The target was a DUF4911 domain-containing protein from Thermodesulfobacteriota.

Target sequence: MTNLPSDQNRCCRALYLRIAPARIGLLKFLLEGYDNLAVLSTDEARSGCVRLLVPRSRYQELMRFLTAIAGKLHA

Starting nanobody, numbered sequentially along the chain: QVQLQESGGGLVQAGGSLRLSCAASGGTSSIDAMGWFRQAPGKEREFVAASDWDDGSTYYADSVRGRFTISRDNAKNTVYLEMNSLKPEDTAVYYCAAQDIWISDYYNPATYAFWGQGTQVTVSS

Backbone model:
Amino acid sequence: MTNLPSDQNRCCRALYLRIAPARIGLLKFLLEGYDNLAVLSTDEARSGCVRLLVPRSRYQELMRFLTAIAGKLHA
Amino acid sequence: QVQLQESGGGLVQAGGSLRLSCAASGGTSSIDAMGWFRQAPGKEREFVAASDWDDGSTYYADSVRGRFTISRDNAKNTVYLEMNSLKPEDTAVYYCAAQDIWISDYYNPATYAFWGQGTQVTVSS
């Protein structure tokens, strides 16, 4: 599955982060535990670049979540 | 706790220049990017410029591209905004902000965890 349907792009937004590579699993776990707030895929795992796909209606909720947990995402 | 302190604001004539400084203290090793925002009376806070602290990439709002330059000192705890060819429309309170993790939406103030108190820039016509 290399591309998403175009209608998925209309309701969702991609956000990219750079976090400690060792913390990617933690972020995935936390997102899943928060009602699957966003879907995580690795963009470049060794550099810690991850892609979060979030519904546009939950974008601000995701921002509040990320700023609240950002300290846990450093090495 | 990261603390940000702006300085360098003031009154300047149109066409003039100012240099803003933002000193970061208190746990600065957790900063991944820094940027500048501004807010004119009655308007929403808007993005001005940002610098990625890892690779040094810089980003600018279209309204300031070519006139403003964001830079960082060697100690990596102070960021600058050099403002040239100033216009009355640049009049605003300028805020320094920091991301504790890099987030691609650098133009969105919601991605910044730490904020300074602001410094006034007034450009007279």
């Amino acid at each position: 599955m290399t591309n998403l349907p175009s209608d998925q792009n209309r309701c969702c937004r991609a956000l990219y982060l750079r976090i400690a590579p060792a913390r990617i699993g933690l972020l995935k776990f936390l997102l899943e535990g928060y009602d699957n707030l966003a879907v995580l895929s690795t963009d470049e795992a060794r550099s810690g670049c991850v892609r979060l796909l979030v519904p546009r209606s939950r974008y601000q909720e995701l921002m509040r979540f990320l700023t609240a947990i950002a300290g846990k995402l450093h090495a | 706790q990261v603390q940000l302190q702006e300085s360098g604001g003031g009154l300047v004539q149109a066409g003039g220049s100012l240099r803003l400084s933002c000193a970061a203290s208190g746990g600065t090793s957790s900063i991944d990017a820094m940027g500048w925002f501004r807010q004119a009376p009655g308007k929403e806070r808007e993005f001005v410029a940002a610098s990625d602290w890892d690779d040094g990439s810089t980003y600018y709002a279209d309204s300031v591209r070519g006139r403003f330059t964001i830079s960082r000192d060697n100690a990596k705890n102070t960021v600058y905004l050099e403002m040239n060819s100033l216009k009355p429309e640049d009049t605003a309170v300028y805020y320094c902000a920091a991301q504790d993790i890099w987030i691609s939406d650098y133009y969105n103030p919601a991605t910044y965890a730490f904020w300074g108190q602001g410094t006034q820039v007034t450009v007279s016509s």

All structures and binding effects described here were computed, not measured.

The mutant containing I103V was predicted to bind far more loosely than the starting nanobody, which served as the reference. In CDR3, I103 had rested against L15 and L17 on a strand of the target. The mutant could not be placed with confidence, but valine is one carbon shorter and may have underfilled this hydrophobic site.

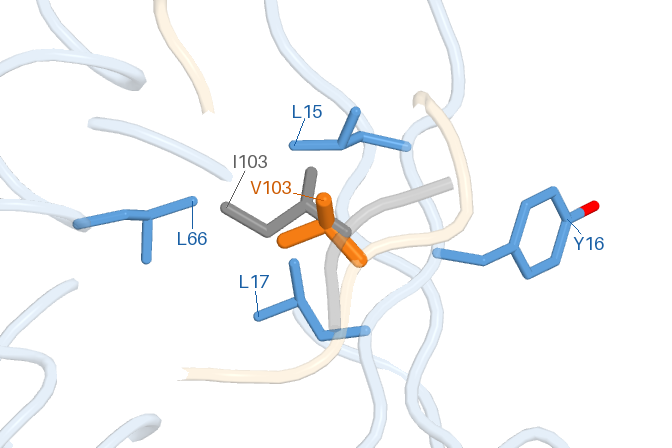
I103V laid onto the reference pose near target L15 and L17, with the old side chain gray, the new one orange and target residues blue. Throughout, dashed lines are the polar contacts of just the one model drawn; some don't hold up in repeat predictions, and the text doesn't count them.

For D54T/I103L/S104A, predicted binding was much weaker than that of the reference. D54 in CDR2 had leaned on target R18, while S104 had paired backbone to backbone with target Y16 and made another hydrogen bond to its main chain. Alanine lacks serine's hydroxyl and leucine shifts the branch point at 103, but with three replacements and no reliable pose, the cause stayed open.

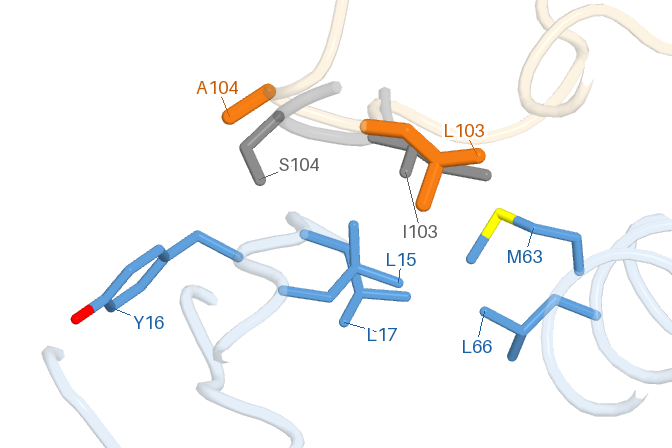
I103L and S104A beside target L15, Y16 and L17.

With I101W in place, the reference was expected to remain by far the better binder. I101 in CDR3 had nestled among target I19, A70 and L73, where a loop meets a helix. No dependable complex emerged, plausibly because the indole was too large for that space.

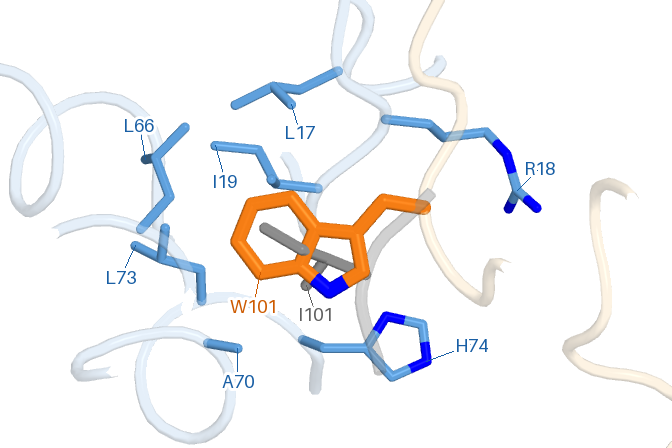
I101W among target I19, A70 and L73.

Mutant D52T was predicted to lower affinity. D52 in CDR2 had formed a salt bridge with target R18, whereas neutral threonine kept no lasting contact. The binder's D54 took up a salt bridge with R18, which apparently did not make up the loss.

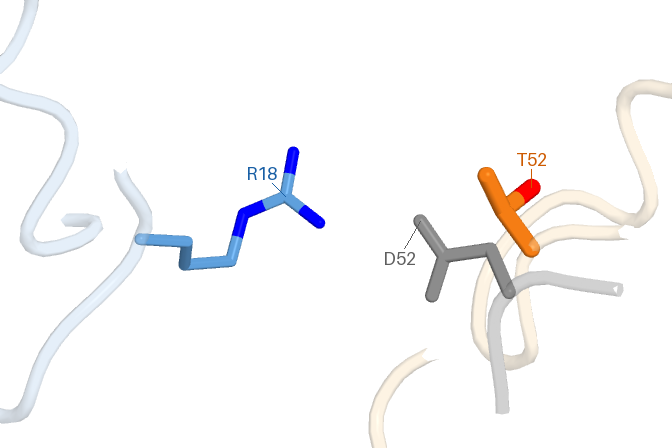
D52T near target R18.

The sequence containing D52Q/W102Y/I103W bound far more loosely in the prediction and had no trustworthy pose. It removed the charge facing target R18, shrank the CDR3 ring that had lain across target Y16, L17 and R18, and enlarged the side chain against target L15 and L17. Any of these could have contributed.

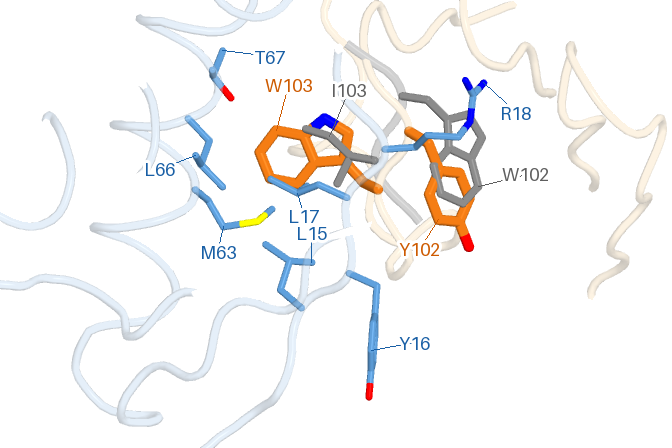
I103W and W102Y along target L15 to R18.

Computed binding of D52N was weaker than that of the reference. Asparagine has nearly the shape of aspartate, yet it only grazed target R18. Together with D52T, this suggested that position 52 needed the negative charge itself.

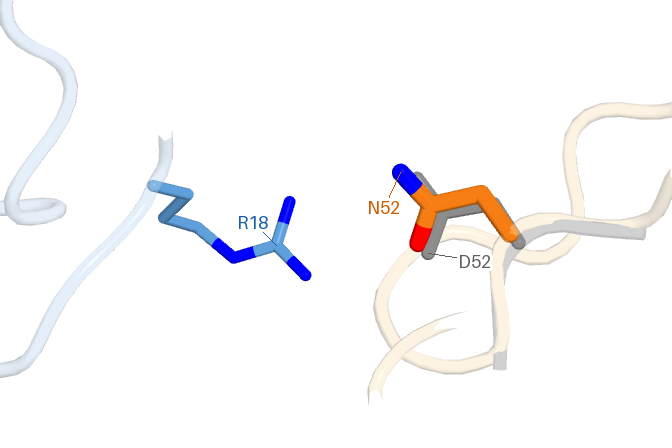
D52N next to target R18.

After D54N/I103L/S104F, the reference was still the better predicted binder by a wide margin. The replacements neutralized a neighbor of target R18, reshaped the contact with target L15 and L17, and put a large ring where serine had bonded to target Y16. The pose was uncertain, and their effects could not be separated.

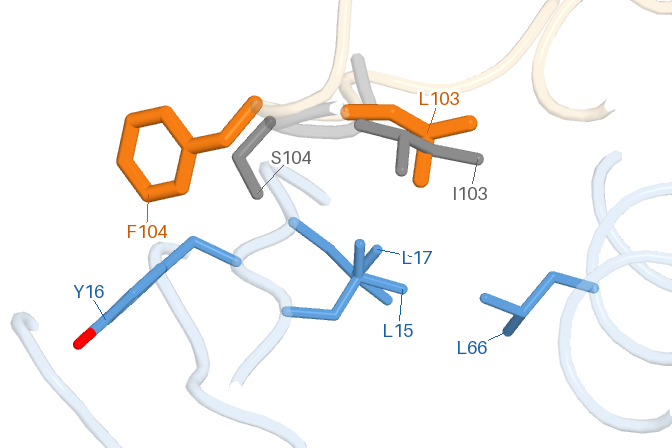
S104F and I103L laid onto the reference pose beside target L15, Y16 and L17.

Mutant S30N was predicted to leave affinity about unchanged. Serine and asparagine at this CDR1 position both merely brushed target H74, so there was probably little to gain or lose. The replacement was not kept.

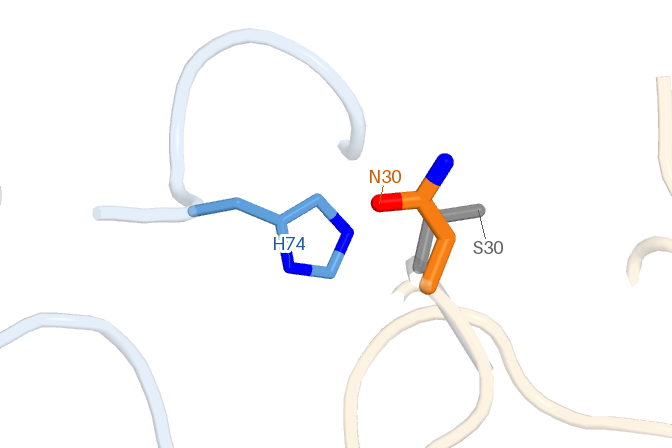
S30N near target H74.

The mutant containing S30N/D105T/T111P was modelled as binding much more loosely, with no settled pose. In CDR3, D105 had formed a salt bridge with target R13, hydrogen-bonded to Y59 and pressed against L15 and Y59, while T111 had touched target M63. Since S30N alone made little difference, the lost charge at 105, a backbone constrained by proline at 111, or both were the likelier causes.

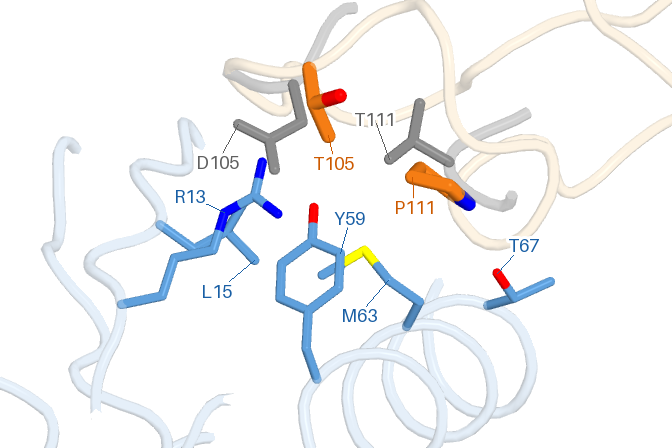
D105T and T111P with target R13, L15, Y59 and M63.

For W102L, expected binding fell far below that of the reference. W102 had covered target Y16, L17 and R18 and shared a backbone hydrogen bond with R18. Leucine could in principle keep that bond, so the lack of a convincing pose pointed to a role for the broad ring, in packing or in shaping CDR3.

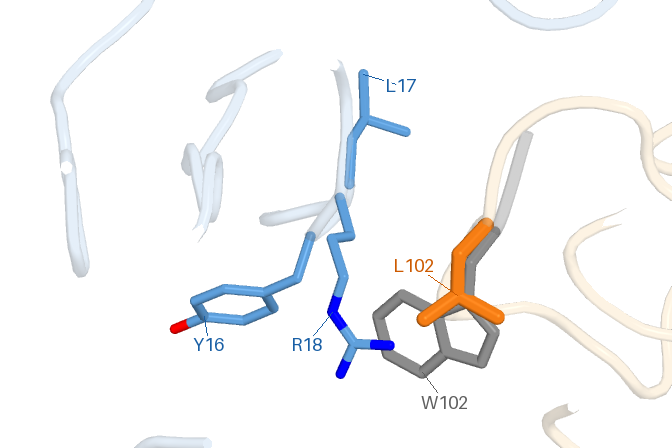
W102L beside target Y16, L17 and R18.

Against S104L, the reference was predicted to be much the stronger binder. Leucine added bulk and removed the hydroxyl at a residue held close to the backbone of target Y16. The mutant had no reliable pose, but either change might have disturbed that pairing.

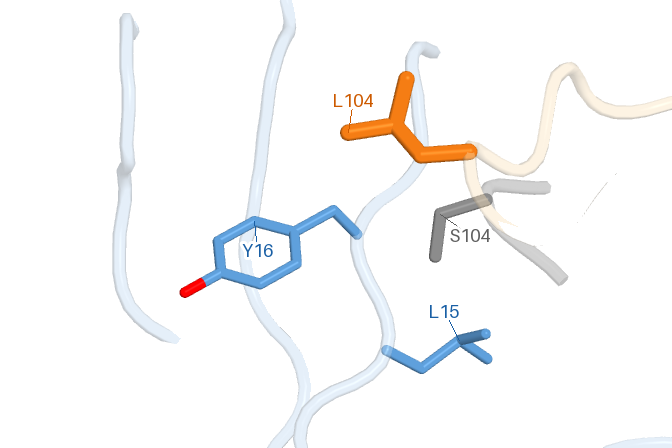
S104L next to target L15 and Y16.

Mutant S104D was also computed to lower affinity, though less severely, and its placement was likewise uncertain. Aspartate is small and polar but cannot donate a hydrogen bond from its side chain. The site beside target Y16 therefore seemed to favor serine's compact hydroxyl.

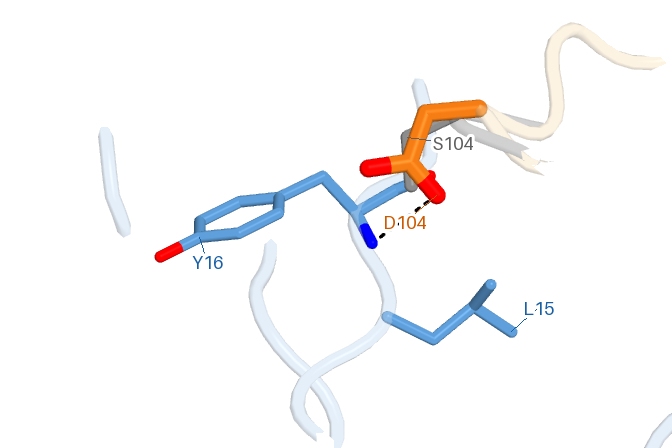
S104D next to target L15 and Y16.

The sequence containing I101F was predicted to bind more loosely. Phenylalanine retained the contacts with target I19, A70 and L73 and reached L17, while the binder's D32 gained a salt bridge with target R18. These additions did not explain the decline, although both aromatics tried at 101 may have fitted less comfortably than isoleucine.

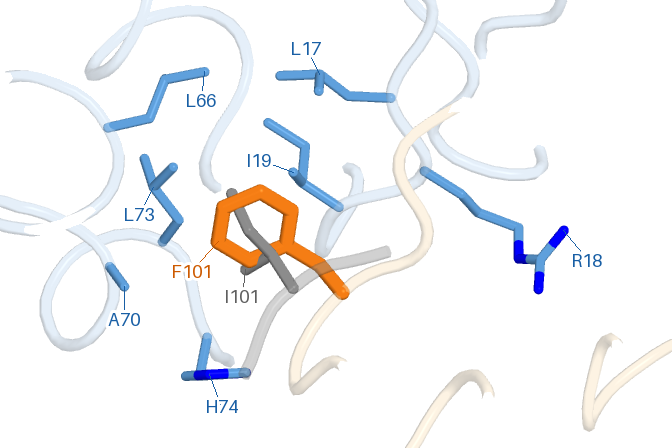
I101F among target L17, I19, A70 and L73.

Modelled binding of D52K/I101V/I103A was far weaker than that of the reference. Lysine brought a positive charge toward target R18, and both isoleucines facing the target's hydrophobic patch were shortened. Repulsion and lost packing were both plausible, but no credible pose was found.

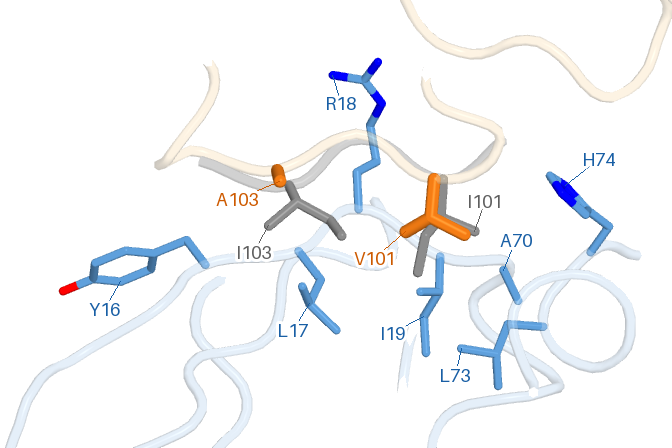
I101V and I103A laid onto the reference pose near target L17, I19, A70 and L73.

With D32W/D100K/A110R, the reference stayed far ahead as a predicted binder. D32 in CDR1 had scarcely reached target R18. In CDR3, D100 had rested on target A70 and made a backbone hydrogen bond to H74, and A110 had sat against target M63. All three side chains grew, and with the pose unresolved, none could be singled out.

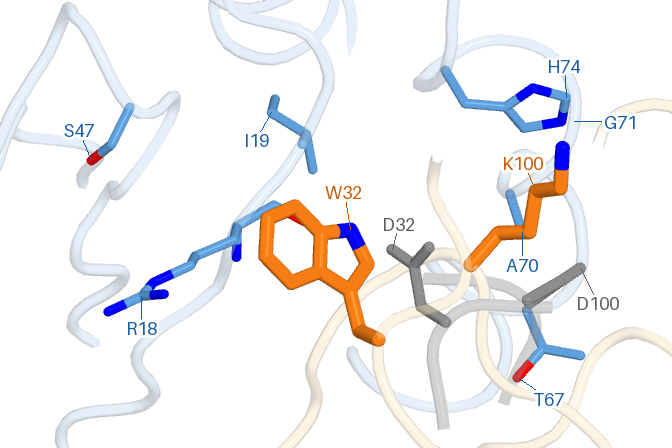
D100K and D32W near target R18, A70 and H74.

Mutant I101V/S104P/Y107R was predicted to lower affinity sharply and could not be positioned reliably. Proline has no backbone NH for pairing with target Y16, arginine put a like charge where Y107 had hydrogen-bonded to target R13, and valine offered less surface to target I19, A70 and L73. Their individual costs remained unknown.

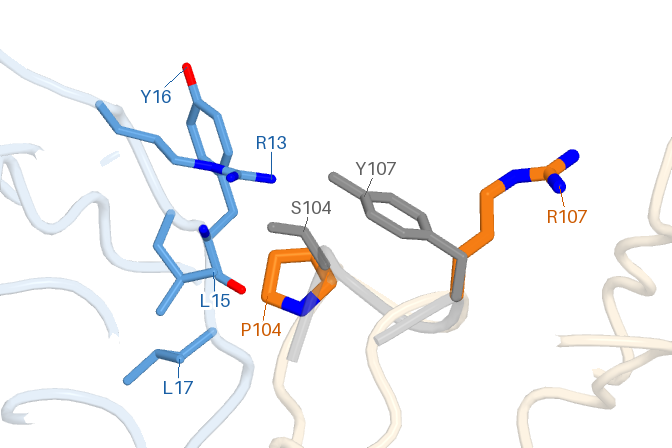
S104P and Y107R laid onto the reference pose near target R13 and Y16.

The mutant containing D32Y/D100R/T111I was predicted to bind more tightly and became the reference. Y32 lay against target H74, R100 packed against both A70 and H74 in place of the earlier backbone bond, and I111 offered a more hydrophobic partner to target M63. Elsewhere, the binder's D55 gained a salt bridge with target R18, and W102 lost its packing on target Y16, L17 and R18. Better coverage of H74 and M63 may have helped, but no replacement was tested alone.

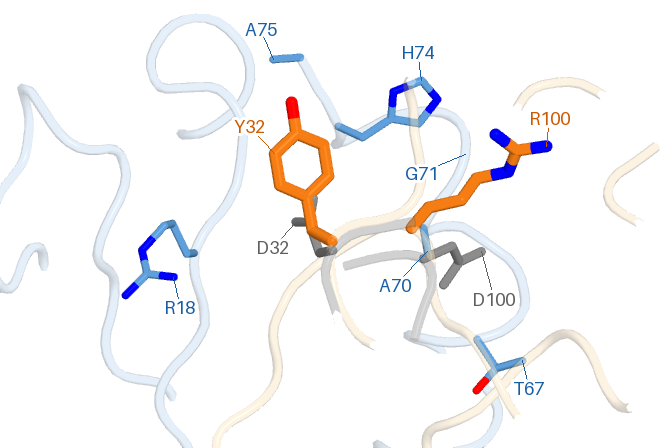
D100R and D32Y around target A70 and H74.

For D54N, predicted binding was stronger than that of the new reference, and this replacement was carried forward too. D54 had by then both packed on target R18 and formed a salt bridge with it, and asparagine kept only the packing. The contacts alone did not explain the gain. With the binder's D52 and D55 already engaging R18, removing a third carboxylate may have eased repulsion within CDR2.

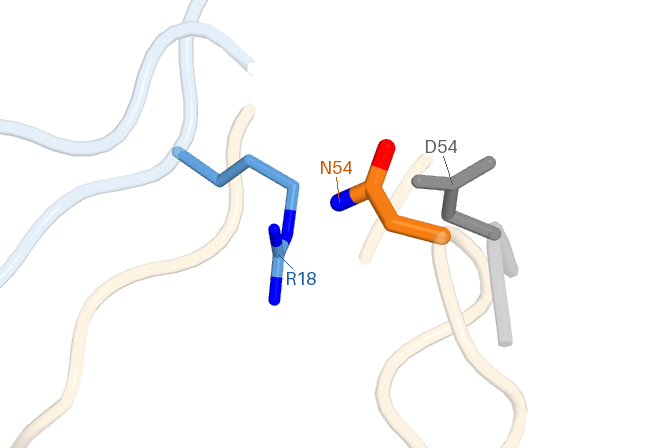
D54N beside target R18.

With D55W/R100N/Y107E added, the reference was expected to be much the better binder. W55 lay on target R18 without a salt bridge, and the binder's D52 and N54 lost their contacts with R18 too. N100 kept target A70 and gained packing and a hydrogen bond at T67, but left H74, as did the binder's S30. E107 no longer held target R13, while W102 regained target L17. The losses at R13, R18 and H74 probably outweighed these gains.

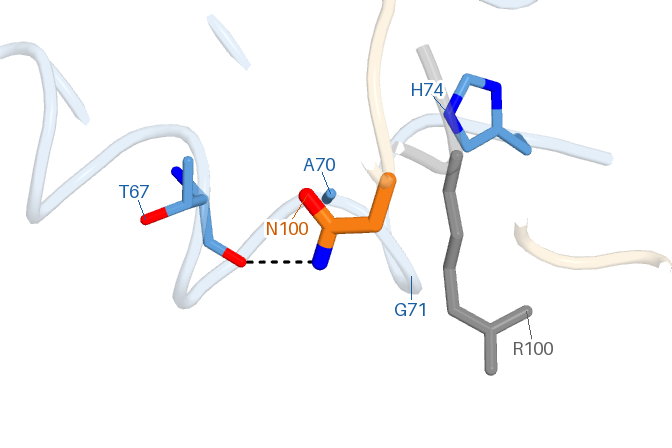
R100N near target T67, A70 and H74.

The best design overall was D32Y/D54N/D100R/T111I, predicted to bind far better than the starting nanobody, with moderate confidence in its interface.

Final sequence: QVQLQESGGGLVQAGGSLRLSCAASGGTSSIYAMGWFRQAPGKEREFVAASDWNDGSTYYADSVRGRFTISRDNAKNTVYLEMNSLKPEDTAVYYCAAQRIWISDYYNPAIYAFWGQGTQVTVSS

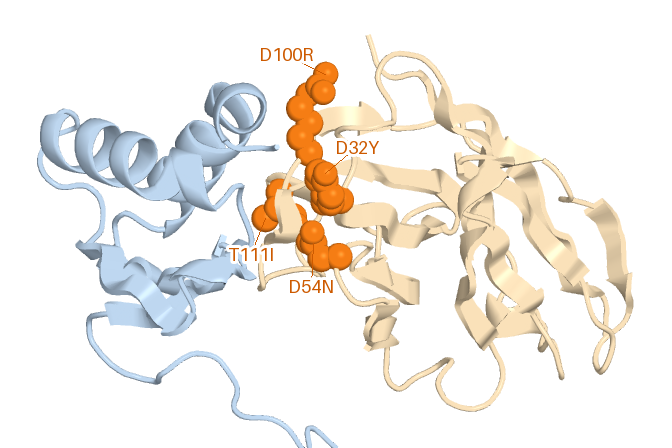
The final complex, with the target pale blue, the binder pale orange and side chains that differ from the start as orange spheres.

For this target, the predictions favored a CDR3 that paired with the exposed strand, through backbone bonds from W102 to target R18 and from S104 to target Y16. They preferred isoleucine at 101, against target I19, A70 and L73, and at 103, against target L15, L17 and L66. Aromatics at 101, valine at 103, leucine at 102, and leucine or aspartate at 104 each weakened predicted binding on their own.

Around this core, the predictions favored acidic partners for the target's arginines: D52 and D55 for R18, with neutral N54 alongside, and D105 for R13. The binder's Y107 also hydrogen-bonded to target R13, and N108 to target Y59. Neutralizing position 52 was unfavorable, while the evidence for 55, 105 and 107 came only from combined replacements. Y32 and R100 over target H74 and I111 on target M63 were favored as a set, whereas the one replacement tried at position 30 made little difference.